The target is a halobacterial output domain-containing protein from unclassified Caldilineaceae, possibly a single domain of it.

Target sequence: MPVADGNRQAAARQVLAERLSVVPDSLEFVSEQAVQWSDTSLGCPEPDKAYATVIVPGYRITFQHDGSQYEVHTADETGEDATYPPVSCEGG

Starting binder, an 84-residue minibinder: HYIYVTFVPDRDTLPFTMTTTDKNGRQLGVAPGIAFLEADGVDRVYRSNVRVRVRGRLREYDLTFTFRRGRIIEVEAKRRPHHQ

Modelled complex:
């Protein structure tokens, strides 16, 4: 399994660490899968927020922590100026 | 409910369809609309007002579509206050 892009993995790790309230280094990288997201929510929509139905190429990145796996959804660009910043949610 | 907009870009107008769904993606309401260019500087900003019937109740939204370098960077939907 190829190692994820360093900048992308780091951005995803930070987002997940914040969501789980854990130290980023405690998250173990598992996998990265290329995905074509169907809208700007990147597969993590929130109620009462609006999203555009444009295809966003990106990744589903999986980490493991404390016996459980968690996903972070990204676009291709993940830096400070990214149009669609990484997000984490319980599904999809 | 979840709010999705589908649009066909044009220079001064932005025809769109607003769709609302439940958490499982089931459509709850759909309405067409046209947004109009309101600002064209660093970002191109289009605004509209749309009324959509969701499960029999009429809801009204102020929509803002923000584009940067030809890409949609934000869709904001603000629901107007409901009154009895």
């Amino acid at each position: 399994m190829p190692v994820a892009d360093g900048n992308r993995q780091a951005a995803a790790r930070q987002v997940l660490a914040e969501r789980l309230s854990v130290v980023p280094d405690s998250l173990e990288f598992v996998s990265e899968q290329a995905v074509q997201w169907s809208d700007t929510s990147l597969g993590c929509p929130e109620p009462d927020k609006a999203y555009a139905t444009v295809i966003v190429p990106g990744y589903r990145i999986t980490f493991q922590h404390d016996g459980s796996q968690y996903e972070v959804h990204t676009a291709d660009e993940t830096g400070e100026d990214a149009t669609y910043p990484p997000v984490s949610c319980e599904g999809g | 409910h979840y709010i999705y907009v589908t649009f066909v870009p044009d220079r001064d107008t932005l025809p769109f369809t607003m769709t609302t769904t439940d958490k499982n993606g089931r459509q709850l309401g759909v309405a067409p609309g046209i947004a109009f260019l309101e600002a064209d500087g660093v970002d191109r900003v289009y605004r509209s007002n749309v009324r959509v019937r969701v499960r029999g109740r009429l809801r009204e939204y102020d929509l803002t579509f923000t584009f940067r370098r030809g890409r949609i960077i934000e869709v904001e939907a603000k629901r107007r206050p409901h009154h009895q």

The site is a target strand running from Lys49 to Ala52, together with surrounding loops. The binder's first strand pairs with it backbone to backbone, and its sixth strand lies against target Ala50, Ala52, Val54, Thr83 and Tyr84. All structures and binding effects here are model predictions, not experimental findings. Each design makes one swap in the template, the best binder so far, and is compared with it.

How is the predicted favourability of binding affected by binder Tyr4 to Ala?

Result: It goes down. In the first strand, the tyrosine rests against target Asp39, Tyr51 and Thr53, while alanine only grazes the last two. Binder Val5 also loses target Ala52, and binder Thr6 its hydrogen bond to target Thr53.

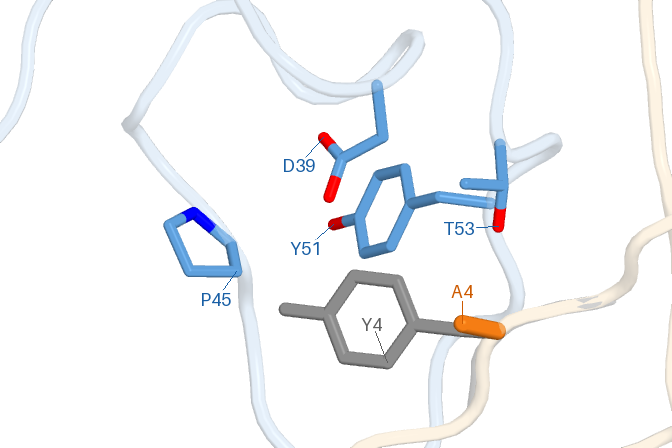
Binder Tyr4 to Ala near target Asp39, Tyr51 and Thr53, with the old side chain gray, the new one orange and target residues blue. Here and below, any dashes link polar atoms that lie close in one sampled model; the description keeps to bonds found in a majority of the models.

Does the Tyr4 to Asp design lose predicted affinity?

Result: Yes, a great deal. The model finds no reliable pose. Replacing a ring with a short acid near target Asp39 plausibly costs packing and adds repulsion.

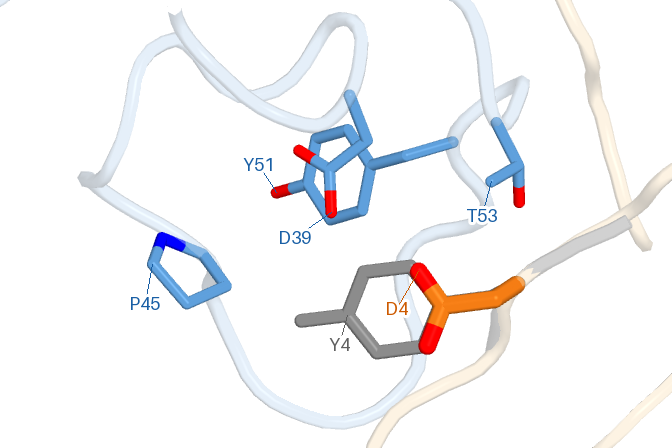
Binder Tyr4 to Asp near target Asp39, Tyr51 and Thr53.

Is the Tyr4 to Phe design expected to bind more tightly or more loosely than the template?

Result: Neither; it is predicted to bind about as well. Phenylalanine keeps all three of the tyrosine's partners, though binder Val5 loses target Ala52. The hydroxyl seems dispensable, and the template stays unchanged.

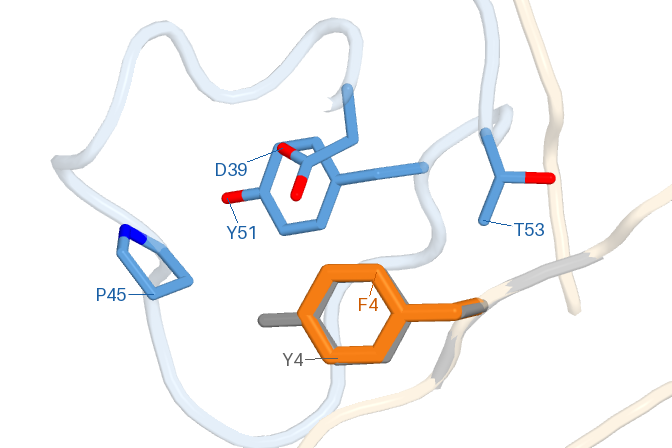
Binder Tyr4 to Phe near target Asp39, Tyr51 and Thr53.

Will the target be bound less tightly in the model after binder Val75 to Ile?

Result: No, more tightly by prediction. Both side chains reach from the sixth strand to target Ala50 and Ala52, and the extra carbon may cover these small residues better. The gain comes even though binder Val5 loses target Ala52 and binder Ile72 loses target Val54. Ile75 joins the template.

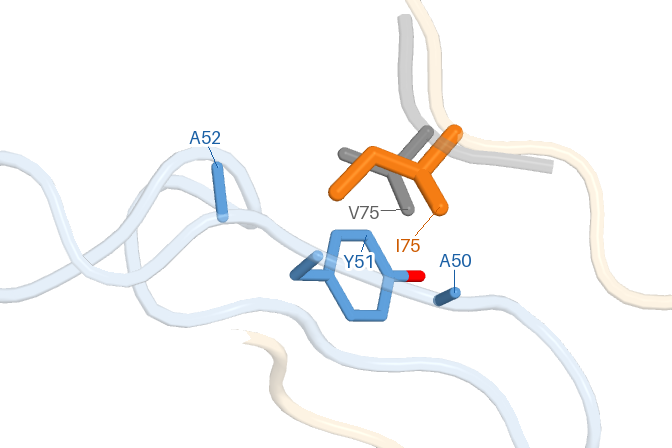
Binder Val75 to Ile near target Ala50, Tyr51 and Ala52.

In which direction does binder Thr6 to Ala push predicted binding?

Result: Upward. Threonine in the first strand hydrogen-bonds to target Thr53, which alanine hardly reaches, while binder Arg71 gains contact with target Thr83. The lost bond may have been worth little, since water competes for such hydroxyls. Ala6 is carried forward.

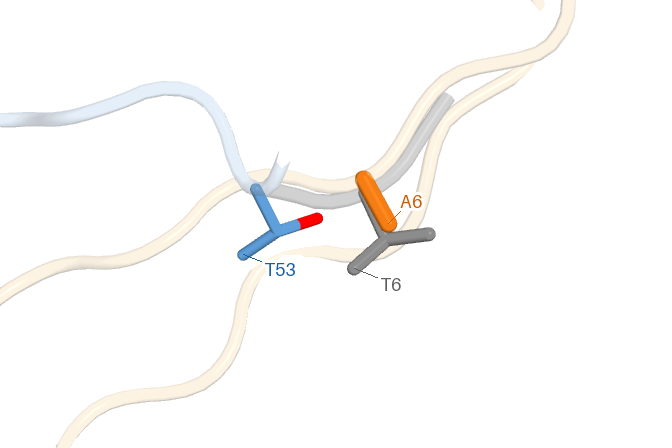
Binder Thr6 to Ala near target Thr53.

How is computed binding affected by binder Tyr4 to Asn?

Result: It goes down sharply. Asparagine hydrogen-bonds to target Asp39 but gives up the ring's packing, and binder Arg71 loses target Thr83. One polar bond apparently cannot replace a broad contact surface.

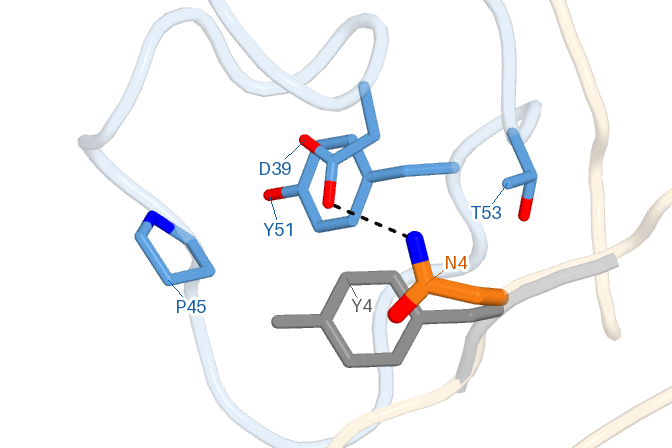
Binder Tyr4 to Asn near target Asp39, Tyr51 and Thr53.

Does the binder Thr20 to Ile design lose predicted affinity?

Result: Yes, heavily. Thr20, in the second strand, has no stable contact with the target, yet the swap leaves no dependable pose. The contacts do not explain this; the binder's own fold may be affected.

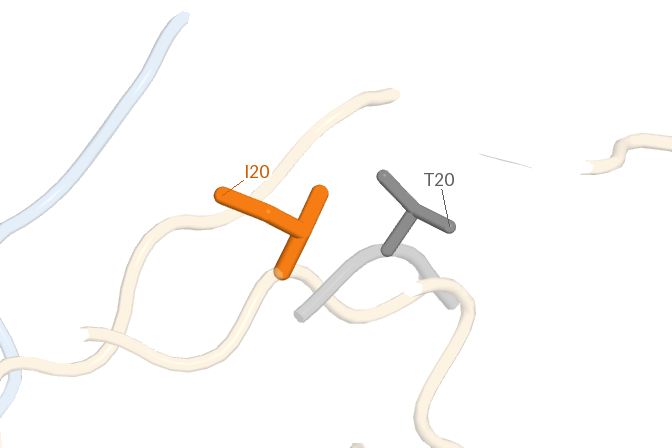
Binder Thr20 to Ile, laid onto the template's pose, with no target residue close enough to draw.

Is the binder Tyr2 to His design expected to bind more tightly or more loosely?

Result: More loosely, the model predicts. At the start of the first strand, tyrosine lies across target Pro45, Glu46 and Pro47, whereas histidine keeps only Pro45. Prolines stack well on aromatic faces, and the smaller, more polar ring probably covers too little of this loop.

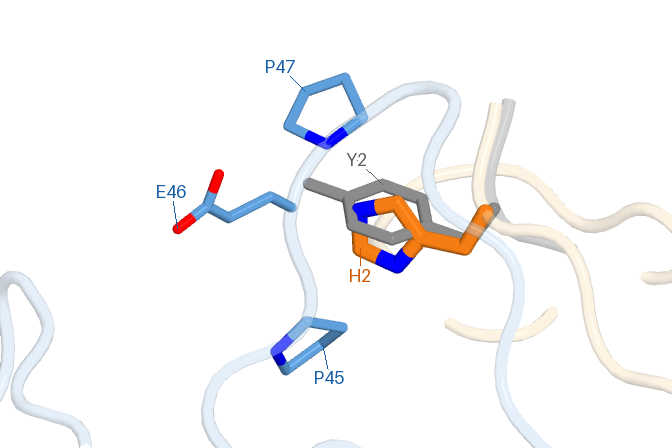
Binder Tyr2 to His near target Pro45, Glu46 and Pro47.

Will the modelled target be bound less tightly after binder Tyr2 to Glu?

Result: Yes, predicted binding is far weaker. No convincing pose remains. Glutamate offers the prolines no ring and would probably bring negative charge close to target Glu46.

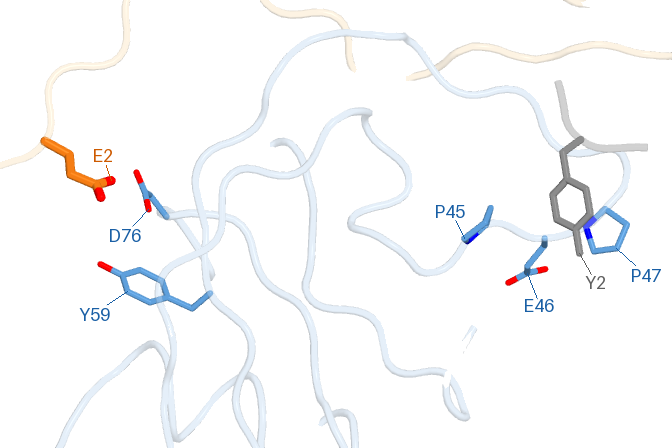
Binder Tyr2 to Glu, laid onto the template's pose, near target Pro45, Glu46 and Pro47.

In which direction does binder Val5 to Ala push predicted binding?

Result: Downward. The backbone bonds to target Tyr51 and Thr53 survive, with one more to Thr53. Binder Ile75 gains target Tyr51, while binder Ile3 loses target Asp48. Valine's branched side chain favors strands, so it may help by keeping the first strand in shape.

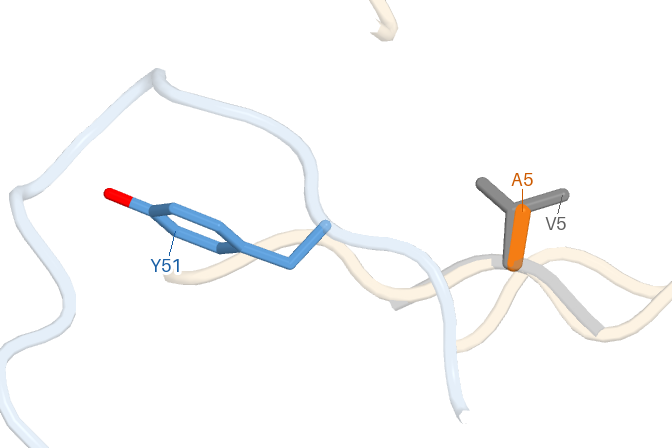
Binder Val5 to Ala near target Tyr51.

How is the predicted favourability of binding affected by binder Val5 to Ser?

Result: It falls steeply. Serine holds no lasting target contact, so the backbone pairing here is gone, and binder Ile3 again loses target Asp48. A small polar residue probably supports this strand even less than alanine does.

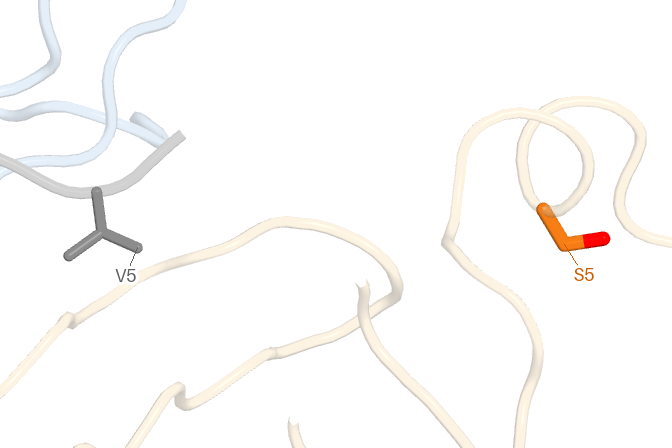
Binder Val5 to Ser, with the old binder laid onto the new pose and no target residue close enough to draw.

Does the binder Pro15 to Thr design lose predicted affinity?

Result: No, it gains affinity in the model. Neither residue, in the second strand, steadily contacts the target, but binder Phe7 gains contact with target Val54. Threonine supplies the backbone NH that proline lacks and suits strands, so the benefit may come through the fold. Thr15 enters the template.

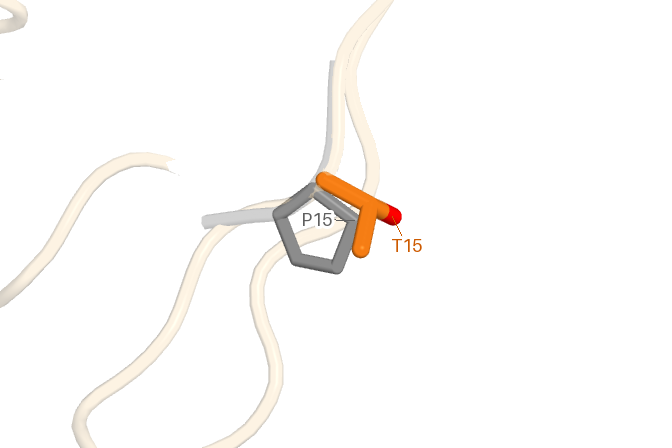
Binder Pro15 to Thr, with no target residue close enough to draw.

Is the binder Ile72 to Leu design expected to bind more tightly or more loosely?

Result: More loosely, by prediction. Leucine keeps the sixth strand's backbone hydrogen bond to target Tyr84 but loses isoleucine's contact with target Ala52. The two are the same size, so the position of the branch seems to matter.

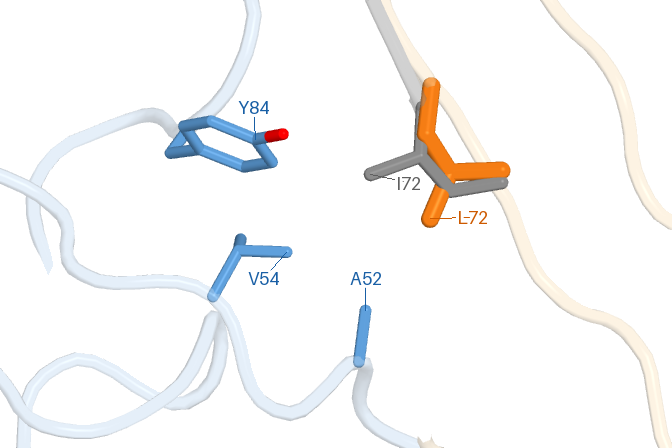
Binder Ile72 to Leu near target Ala52, Val54 and Tyr84.

Will the modelled target be bound less tightly after binder Ile73 to Leu?

Result: No, predicted binding is about equally tight. Either side chain rests on target Thr83, and binder Ile72 picks up target Val54. This position seems less particular about shape than its neighbour. The template keeps Ile73.

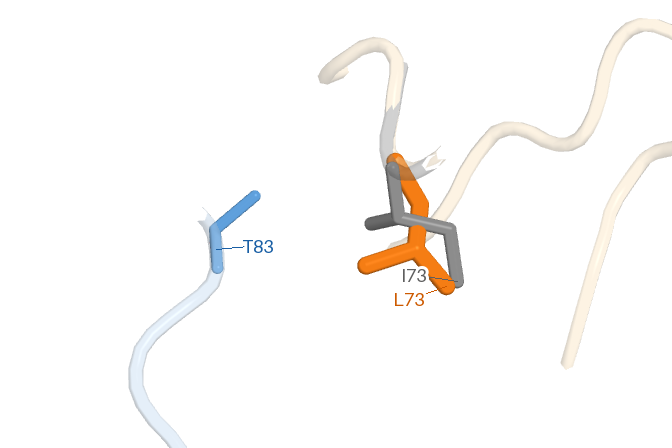
Binder Ile73 to Leu near target Thr83.

In which direction does binder Tyr4 to Met push predicted binding?

Result: Downward. Methionine meets target Asp39 and Tyr51, just as the template's tyrosine does, so the contacts alone do not explain the loss. A flexible chain may fit less snugly than a flat, rigid ring.

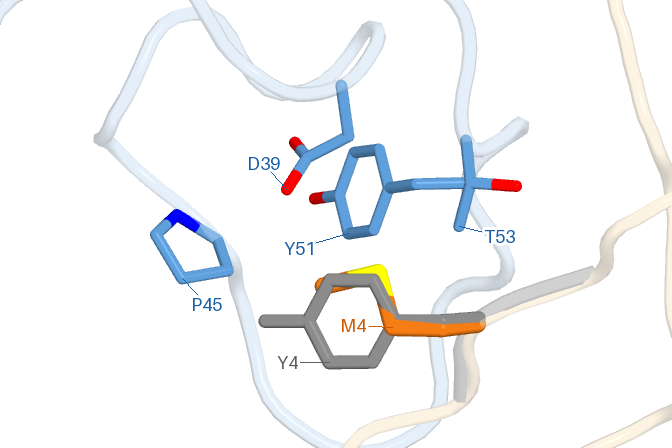
Binder Tyr4 to Met near target Asp39, Tyr51 and Thr53.

How is computed binding affected by binder Arg71 to Leu?

Result: It is essentially unaffected. Arginine, in the sixth strand, forms a salt bridge with target Glu77 and leans on target Thr83, while leucine merely brushes Thr83 and Tyr84. The bridge apparently adds little, as is common for charge pairs in water. Arg71 stays in the template.

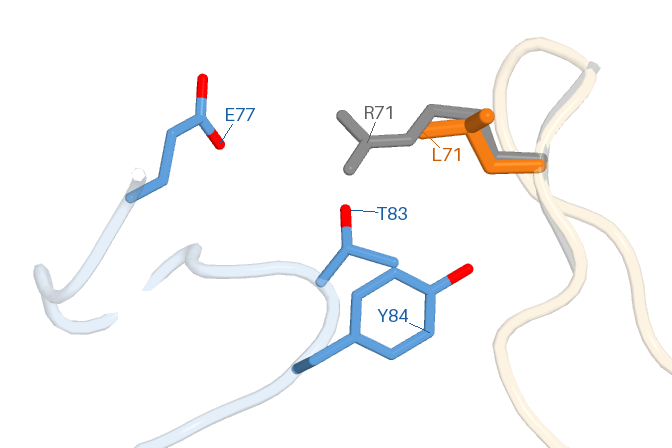
Binder Arg71 to Leu near target Glu77, Thr83 and Tyr84.

Does the binder Ala77 to Phe design lose predicted affinity?

Result: Yes, the model shows a loss. Alanine in the sixth strand lightly touches target Asp48 and Ala50, and phenylalanine skims only Ala50. The added bulk finds no new packing and may be awkward to accommodate.

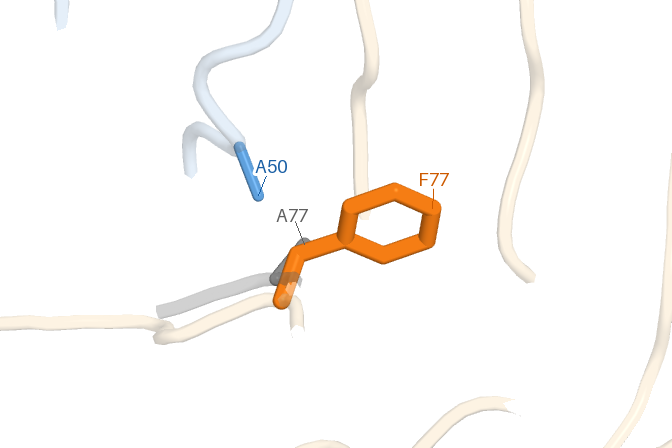
Binder Ala77 to Phe near target Ala50.

Is the binder Tyr4 to Glu design expected to bind more tightly or more loosely?

Result: Much more loosely in the model. Glutamate reaches target Thr53 but loses Tyr51 and puts its charge beside Asp39. Repulsion probably compounds the loss of the ring.

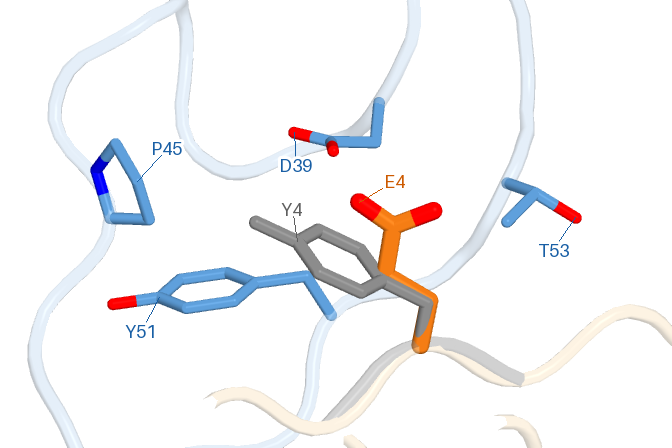
Binder Tyr4 to Glu near target Asp39, Tyr51 and Thr53.

Will the modelled target be bound less tightly after binder Tyr4 to Ser?

Result: Yes, predicted binding is much weaker. Serine loses target Asp39 and makes only glancing contact with Tyr51 and Thr53. It is uncharged, so small size and polarity seem enough to do the damage.

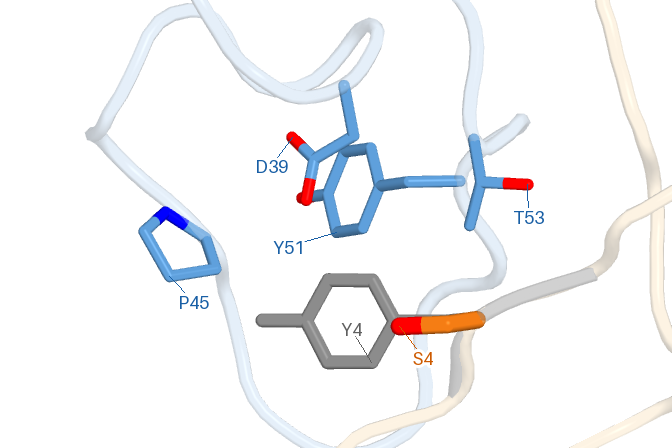
Binder Tyr4 to Ser near target Asp39, Tyr51 and Thr53.

The best design overall combines Val75 to Ile, Thr6 to Ala and Pro15 to Thr. It is predicted to bind far better than the starting binder, with a confidently modelled interface.

Final sequence: HYIYVAFVPDRDTLTFTMTTTDKNGRQLGVAPGIAFLEADGVDRVYRSNVRVRVRGRLREYDLTFTFRRGRIIEIEAKRRPHHQ

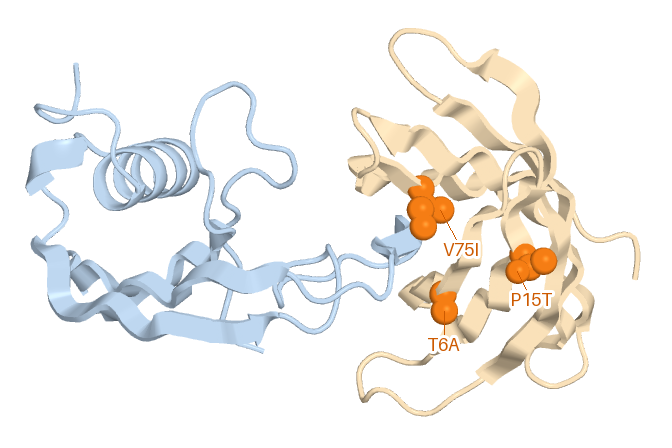
The final complex, with the target pale blue, the binder pale orange and the side chains that differ from the start as orange spheres.

For this target, the predictions favor a binder strand whose backbone at positions 1, 3 and 5 pairs with target Asp48, Tyr51 and Thr53. Along it they favor tyrosine at 2 over the Pro45 to Pro47 loop, tyrosine or phenylalanine at 4 against Asp39 and Tyr51, valine at 5 and alanine at 6. In the sixth strand, they favor isoleucine at 72 and 75 over the target's alanines, while 73 accepts isoleucine or leucine and the salt bridge from 71 appears optional. Away from the interface, threonine is preferred at 15 and 20.

The swaps to avoid, by these predictions, are acids at 2 or 4 beside the target's own acids, small or polar residues at 4 or 5, and phenylalanine at 77. Even the milder changes of histidine at 2, methionine at 4 and leucine at 72 are expected to weaken binding.